# Reading the interface of a minibinder for an MbtH-like protein

Our target was a bacterial MbtH-like domain-containing protein.

Target sequence: MPDPTLGAQDRCVVVVNGEGQYALWPEFAPPPAGWTPVHGPADRASCVAHVDAHWTDMRPLSLVDALD

Starting minibinder sequence: SIRELWKSKRYRRIWAEFIGRAIERFQALAEKGEVSEDSLRRVADELIDEAVRLLPDEPEDDVREVFSVNMDYQIKLFLANLNS

Backbone model:
């Protein structure tokens, strides 16, 4: 279980980087350099559901090419 | 196989929670002027250790490989963006 102090009412944004990796980011902070907002702001459960639906292989894209 | 672990919802959920925490801690180190390869790896290692504890039924080496590969890319990306 990740950090138990994060509740369902925390609002966050889903961000994606150029390697196709997803992250949850707090609503009130600017996204880090290299990450683009793709969902939210929304409650944490909604953001997790977005990640589950859209991120199916957690490898960075560069690594996927190298393994083939 | 480890290829199936890369697609595990359980692993993706842990990663999605952990990477935001890692980036926040990387940014805090940068604001203090304390970024180094060693300091970023300590942050990553702490989170990887937690991931291993959250997945006790998984082989530790597989958990570490999946999360370390992604953390290594994040450290390199963060350092490249600092370029200082």
């Amino acid at each position: 279980m990740p950090d138990p102090t994060l509740g369902a009412q925390d609002r966050c944004v889903v961000v994606v980087n150029g390697e196709g990796q997803y992250a949850l980011w707090p609503e009130f902070a600017p996204p880090p350099a290299g990450w683009t907002p793709v969902h939210g702001p929304a409650d944490r459960a909604s953001c997790v559901a977005h990640v589950d639906a859209h991120w199916t292989d957690m490898r960075p894209l560069s690594l996927v090419d190298a393994l083939d | 196989s480890i290829r199936e672990l890369w697609k595990s919802k359980r692993y993706r959920r842990i990663w999605a929670e952990f990477i935001g925490r890692a980036i926040e801690r990387f940014q805090a180190l940068a604001e203090k002027g304390e970024v180094s390869e060693d300091s970023l790896r300590r942050v990553a290692d702490e989170l990887i250790d937690e991931a291993v504890r959250l997945l006790p039924d998984e082989p530790e080496d597989d958990v570490r490989e999946v999360f370390s590969v992604n953390m290594d890319y994040q450290i390199k990306l963060f350092l490249a963006n600092l370029n200082s």

Every structure and binding effect that follows was computed, and none was measured.

## 1. R21K and I23L

Introduced into the starting binder, our running best, R21K and I23L produced no net change in predicted binding. In the binder's helix 2, R21 had only grazed target D3, while I23 had nestled against target W25, P32 and W35. Neither new side chain could be placed reliably, so the contacts offered no explanation. We kept the starting sequence.

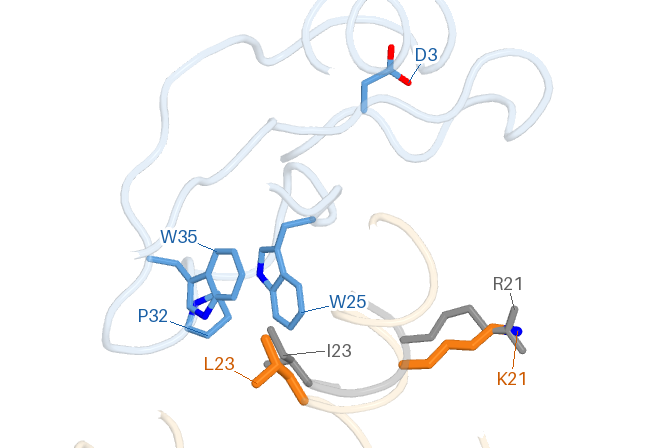
R21K and I23L near target D3, W25, P32 and W35, with old side chains gray, new ones orange and target residues blue. Throughout, dashed lines are the polar contacts of just the one model drawn; only those that persist from model to model count as bonds in the text.

## 2. E17D

As a result of E17D, predicted affinity was neither gained nor lost. On helix 2, binder E17 had formed a salt bridge with target R44. Aspartate kept the charge but, being one carbon shorter, hardly reached the arginine. That suggested the bridge contributed little, and E17 stayed.

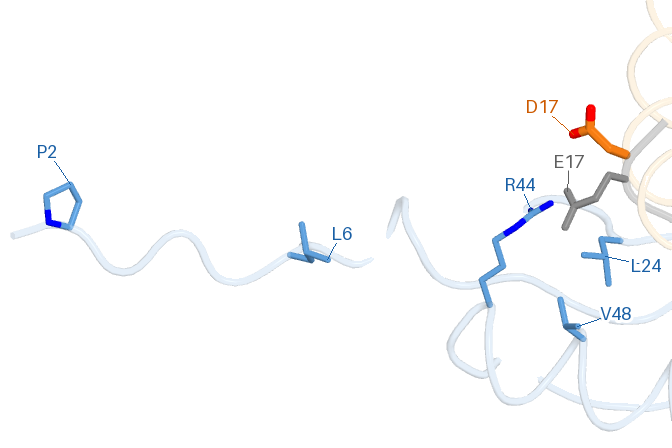
E17D beside target R44, with L6, L24 and V48 nearby.

## 3. W15M and E24L

Carrying W15M and E24L, the binder was predicted to attach far more firmly, and this design became the running best. Both mutations lay in helix 2. M15 rested on target W55 and M58, as the tryptophan had. L24 kept the glutamate's contact with target W25 and added P26, plausibly because a nonpolar side chain suited those rings better than a charged one.

Elsewhere, binder Y11 met target M58 while binder V66 lost it, and binder R12 gained a hydrogen bond to the backbone of target D52. Because the mutations arrived together, we could not credit either alone.

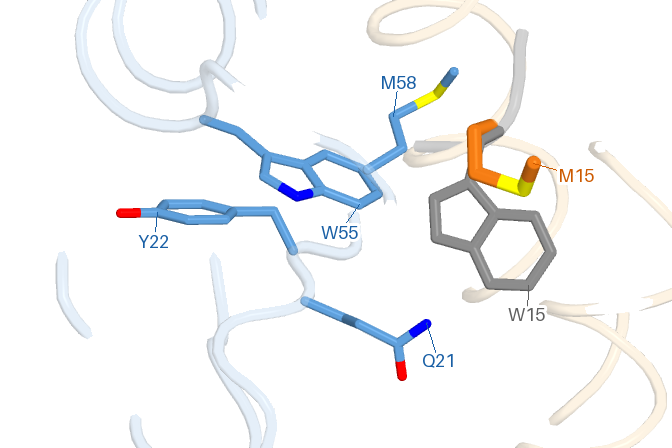
W15M with target Q21, Y22, W55 and M58.

## 4. G20K

The G20K variant was expected to bind more weakly than the running best. The binder's glycine, in helix 2, had lain just within reach of target A23, L24 and W25, whereas lysine pressed against target L24, W25 and P26. Why would more contact hurt? Probably the helix passed too close to this strand to accommodate a long, charged side chain. We kept G20.

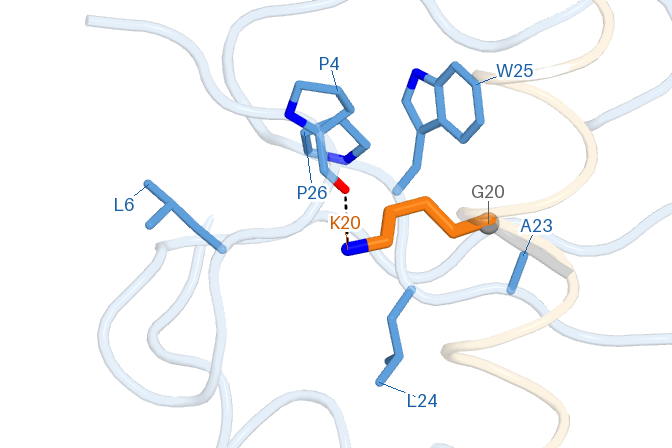
G20K facing target A23, L24, W25 and P26.

## 5. V69A

With V69A, the modelled binder appeared to bind about as tightly as before. Its valine, on helix 4, had only brushed target P60 and L63, and alanine made no lasting contact. There was apparently little to lose by trimming this side chain, and the running best stood.

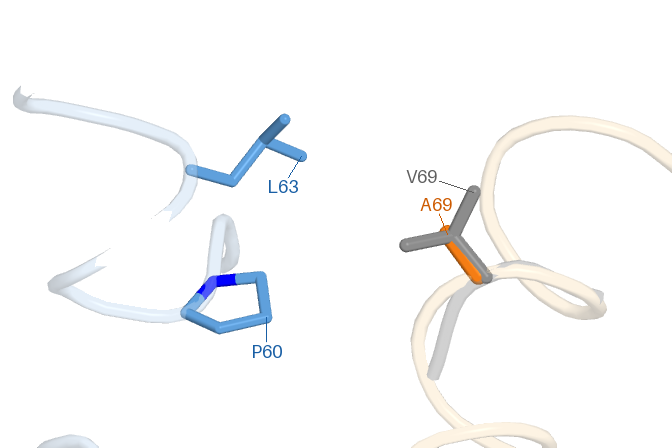
V69A near target P60 and L63.

## 6. A16W

Introduced into the running best, A16W produced a loss in predicted binding and was dropped. In helix 2, binder A16 had fitted against target A23 and V51, its backbone hydrogen-bonded to that of target L24. Tryptophan reached target L24, V48, V51 and W55, but its neighbors paid a price. Binder R12 lost its hydrogen bond to target D52 and its contact with T56, and binder R13 came off target V48. The large ring probably wedged this stretch of helix away.

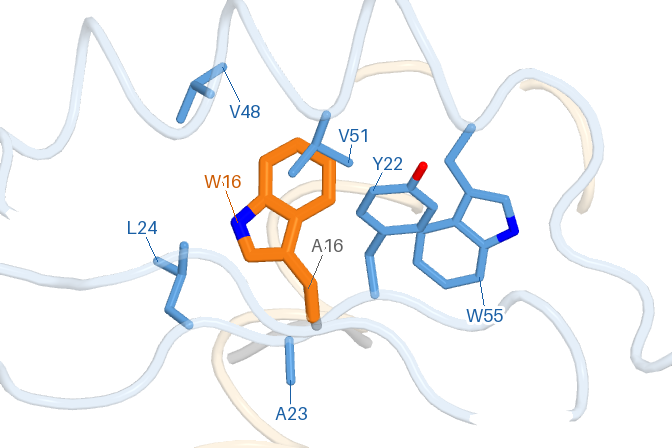
A16W among target A23, L24, V48, V51 and W55.

## 7. Q74V

As a result of Q74V, predicted affinity rose, giving us a new running best. On helix 4, binder Q74 had hydrogen-bonded to target Q21 and leaned on W35, while valine scarcely touched either.

The new contacts lay next door. Binder N70 gained a backbone hydrogen bond to target Q21, and binder Y73 and L77 reached target S62 and G34, respectively, although binder N81 lost its hydrogen bond to the backbone of target A33. A smaller residue may have let the helix settle more favorably.

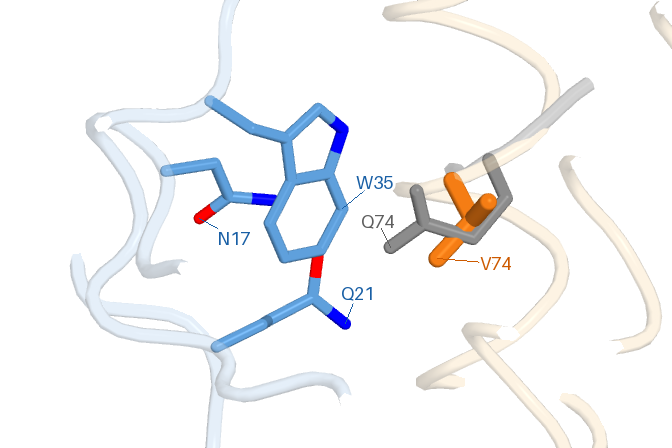
Q74V with target N17, Q21 and W35.

## 8. L77I

Carrying L77I, the binder was predicted to attach with about equal firmness. Its leucine, in helix 4, had touched target N17, G34 and W35. Isoleucine, which branches nearer the backbone, kept only N17. The other contacts seemed dispensable, but with nothing gained, L77 remained.

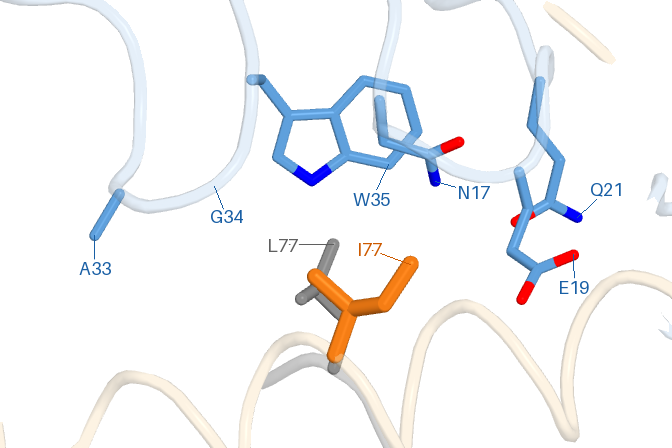
L77I near target N17, G34 and W35.

## 9. M15N

The M15N variant was expected to bind about as tightly as the running best. Like methionine, asparagine lay against target W55 and M58, while binder R12 traded packing on target T56 for D52. This helix 2 position apparently did not need a large hydrophobic group. M15 was carried forward.

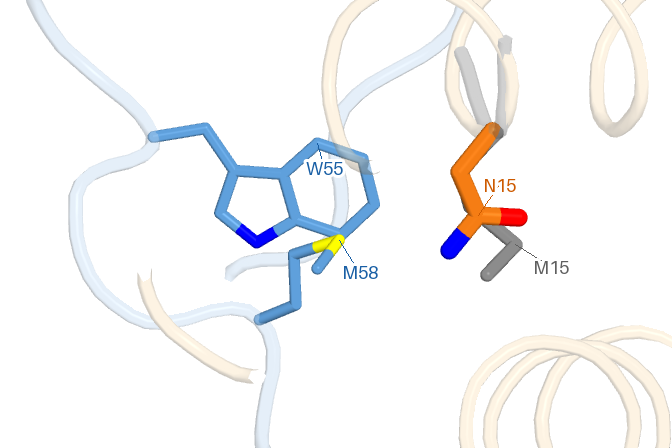
M15N beside target W55 and M58.

## 10. E17L and V69L

With E17L and V69L, binding appeared essentially unchanged in the model. Binder position 17 exchanged its salt bridge to target R44 for nonpolar contact with target L6, and position 69 shifted from target P60 to L63. Binder N70 also lost its hydrogen bond to the backbone of target M58. These changes may have cancelled out, or each may have been small. Neither mutation was kept.

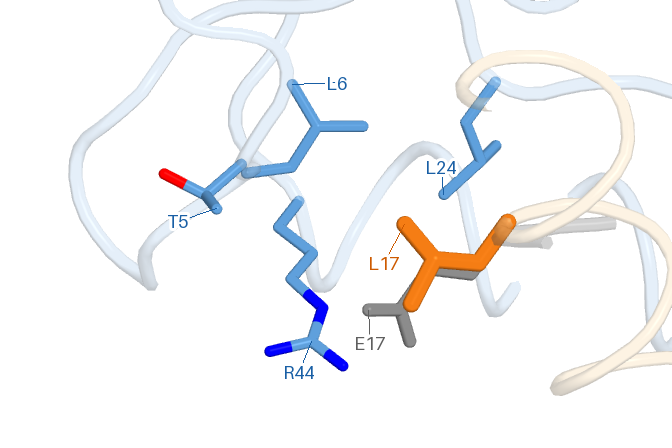
E17L with target T5, L6, L24 and R44.

## 11. Y11A

Introduced into the running best, Y11A produced a gain in predicted binding and was carried forward. Early in helix 2, the binder's tyrosine had rested on target M58, which alanine only skimmed. Binder R13 also stopped packing against target D52. Those losses did not explain the improvement, although removing the ring might have eased crowding around the target's loop.

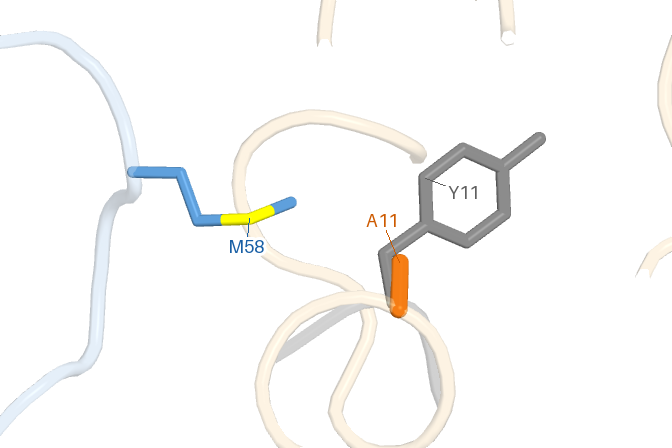
Y11A next to target M58.

## 12. E17S and L24I

As a result of E17S and L24I, computed affinity stayed about level. Binder S17 made a hydrogen bond to target R44 in place of the salt bridge, and binder I24 covered target W25 and P26 as leucine had. Either branched hydrophobe seemed to suit those rings, and the running best was unchanged.

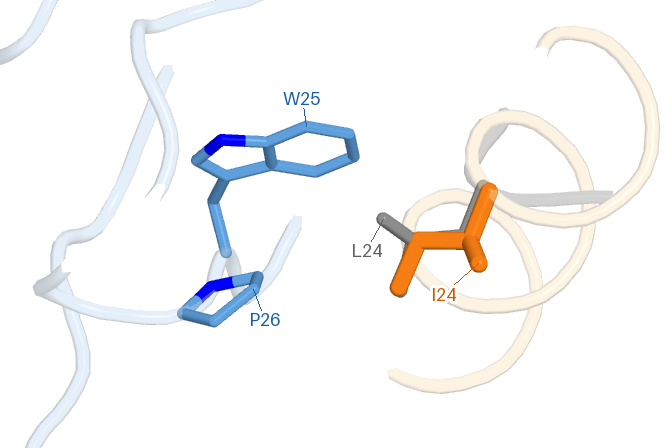
L24I against target W25 and P26.

## 13. E17D and V66M

Carrying E17D and V66M, the binder was predicted to attach less firmly, so both were set aside. The direct contacts told us little: binder D17 kept the salt bridge to target R44, and binder M66, on helix 4, touched target M58 as valine had. Binder R12 shifted its packing from target T56 to D52.

Since E17D alone had been neutral in design 2, crowding by the longer methionine was the likelier cause. That earlier comparison used a different background, however, and V66M was not tested alone.

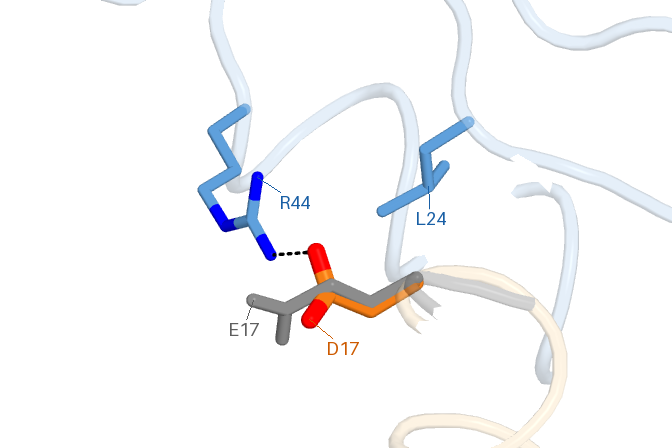
E17D with target L24 and R44.

## 14. I19R

The I19R variant was expected to bind far more weakly than the running best. From helix 2, binder I19 had sat on a nonpolar patch formed by target A23 and W35. Arginine still touched both, reached target Q21 and even hydrogen-bonded to the backbone of target Y22.

Although binder N81 regained its hydrogen bond to target A33, binder A16 lost contact with target W55, and binder N70 lost hydrogen bonds to target Q21 and M58. Burying a long, charged group probably carried a cost of its own and disturbed both helices. We kept I19.

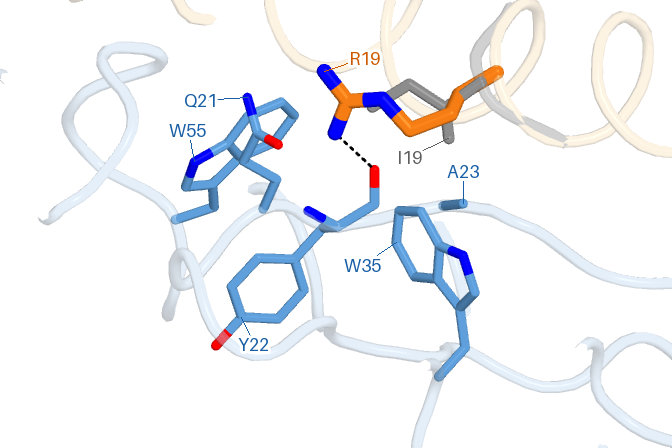
I19R among target Q21, Y22, A23, W35 and W55.

## 15. Q27V

With Q27V, the modelled binder appeared to hold the target about as tightly. Its glutamine, farther along helix 2, had lain against target W25, whereas the shorter valine found no consistent partner. That contact seemed to matter little, and Q27 stayed.

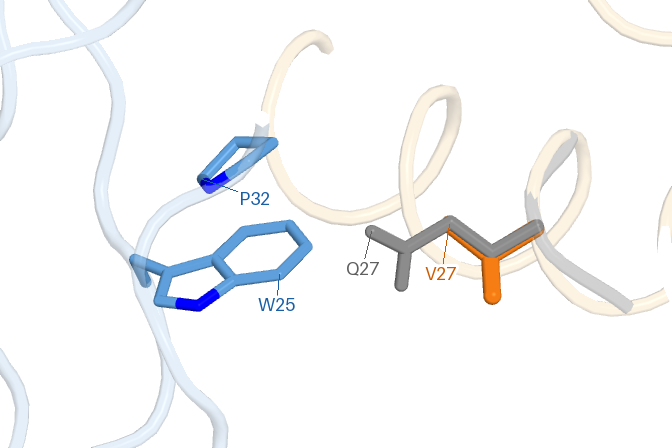
Q27V near target W25 and P32.

## 16. V69T

Introduced into the running best, V69T produced no net change in predicted binding and was not retained. Threonine, similar to valine in shape but bearing a hydroxyl, preserved the contact with target P60. Taken with the alanine and leucine designs, this suggested that binder position 69 was permissive.

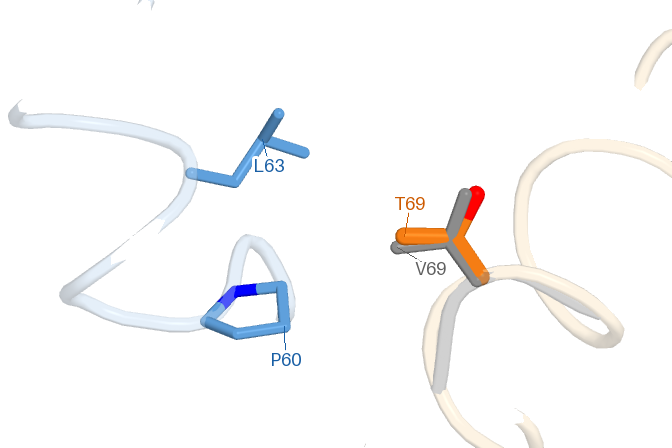
V69T beside target P60 and L63.

## 17. K7H

As a result of K7H, predicted affinity neither rose nor fell appreciably. On helix 1, binder K7 had touched target D57 while sitting near the like charge of target R59. Histidine kept the D57 contact, avoided that pairing and hydrogen-bonded to the backbone of target T56. The contacts did not explain why these apparent benefits brought no gain. K7 remained.

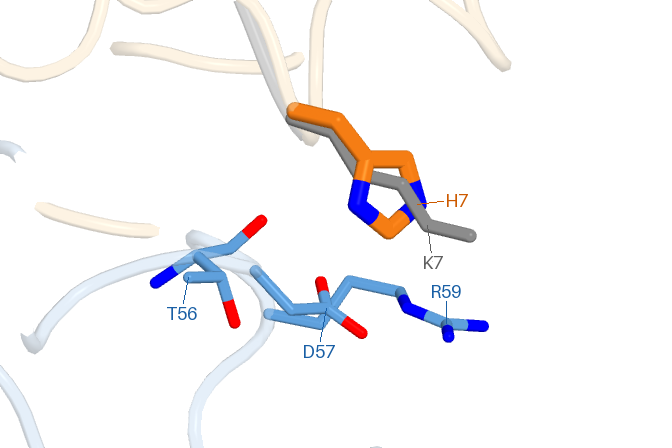
K7H with target T56, D57 and R59.

## 18. R12K

Carrying R12K, the binder was predicted to attach about as firmly as before. Lysine preserved this helix 2 residue's hydrogen bonds to the backbones of target D52 and W55 and its packing against W55 and M58, losing only T56. Binder R13 gained packing against target D52, while binder R3 came near the like-charged target R59. Either long, basic side chain seemed able to serve those backbone carbonyls, and we kept R12.

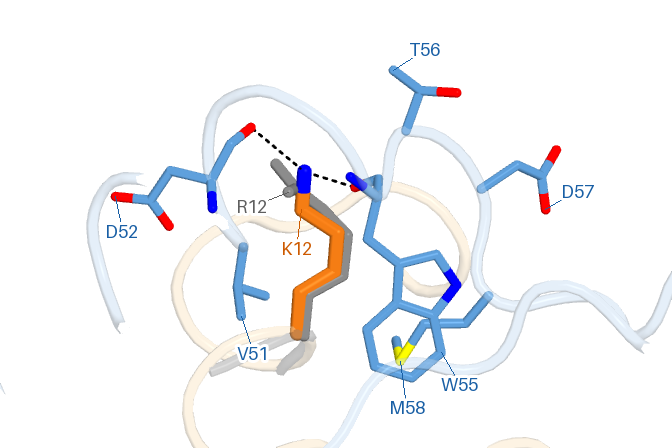
R12K among target D52, W55, T56 and M58.

## What the predictions favored

The best design overall was design 11, which carried Y11A, W15M, E24L and Q74V and was predicted to bind far more tightly than the start.

Final sequence: SIRELWKSKRARRIMAEFIGRAILRFQALAEKGEVSEDSLRRVADELIDEAVRLLPDEPEDDVREVFSVNMDYVIKLFLANLNS

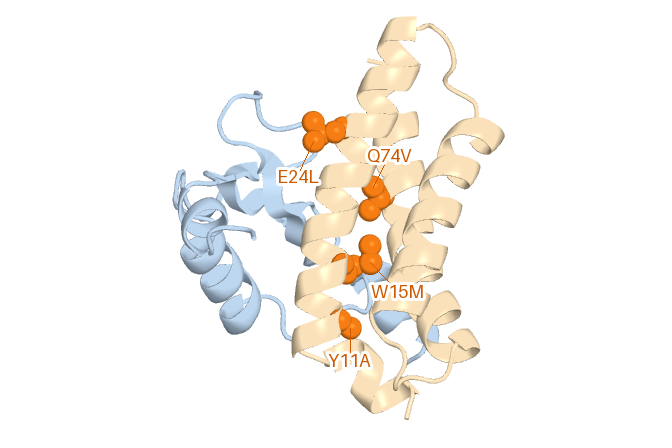
The whole final complex, with the target pale blue, the binder pale orange and side chains that differ from the start as orange spheres.

So what did this target want? The predictions favored a largely nonpolar face on binder helix 2, with I19 on target A23 and W35, I23 on target W25, P32 and W35, and leucine or isoleucine at position 24 over target W25 and P26. They also favored small residues, binder A16 and G20, where that helix met the target's strand.

Around target M58, the modelled interface drew on binder W6, R12, M15, V66 and N70. Position 12 accepted arginine or lysine as a hydrogen-bond donor to the target's backbone, and position 15 accepted methionine or asparagine. Alanine was favored over tyrosine at binder position 11, and valine over glutamine at 74, even though both made less direct contact. Binder positions 7, 17, 27, 69 and 77 tolerated substitution.

The changes to avoid, by these predictions, were bulk at binder position 16, a long charged residue at 20 and especially at 19, and possibly a longer side chain at 66. Extra contacts from one residue counted for little when its neighbors lost their hold on the target.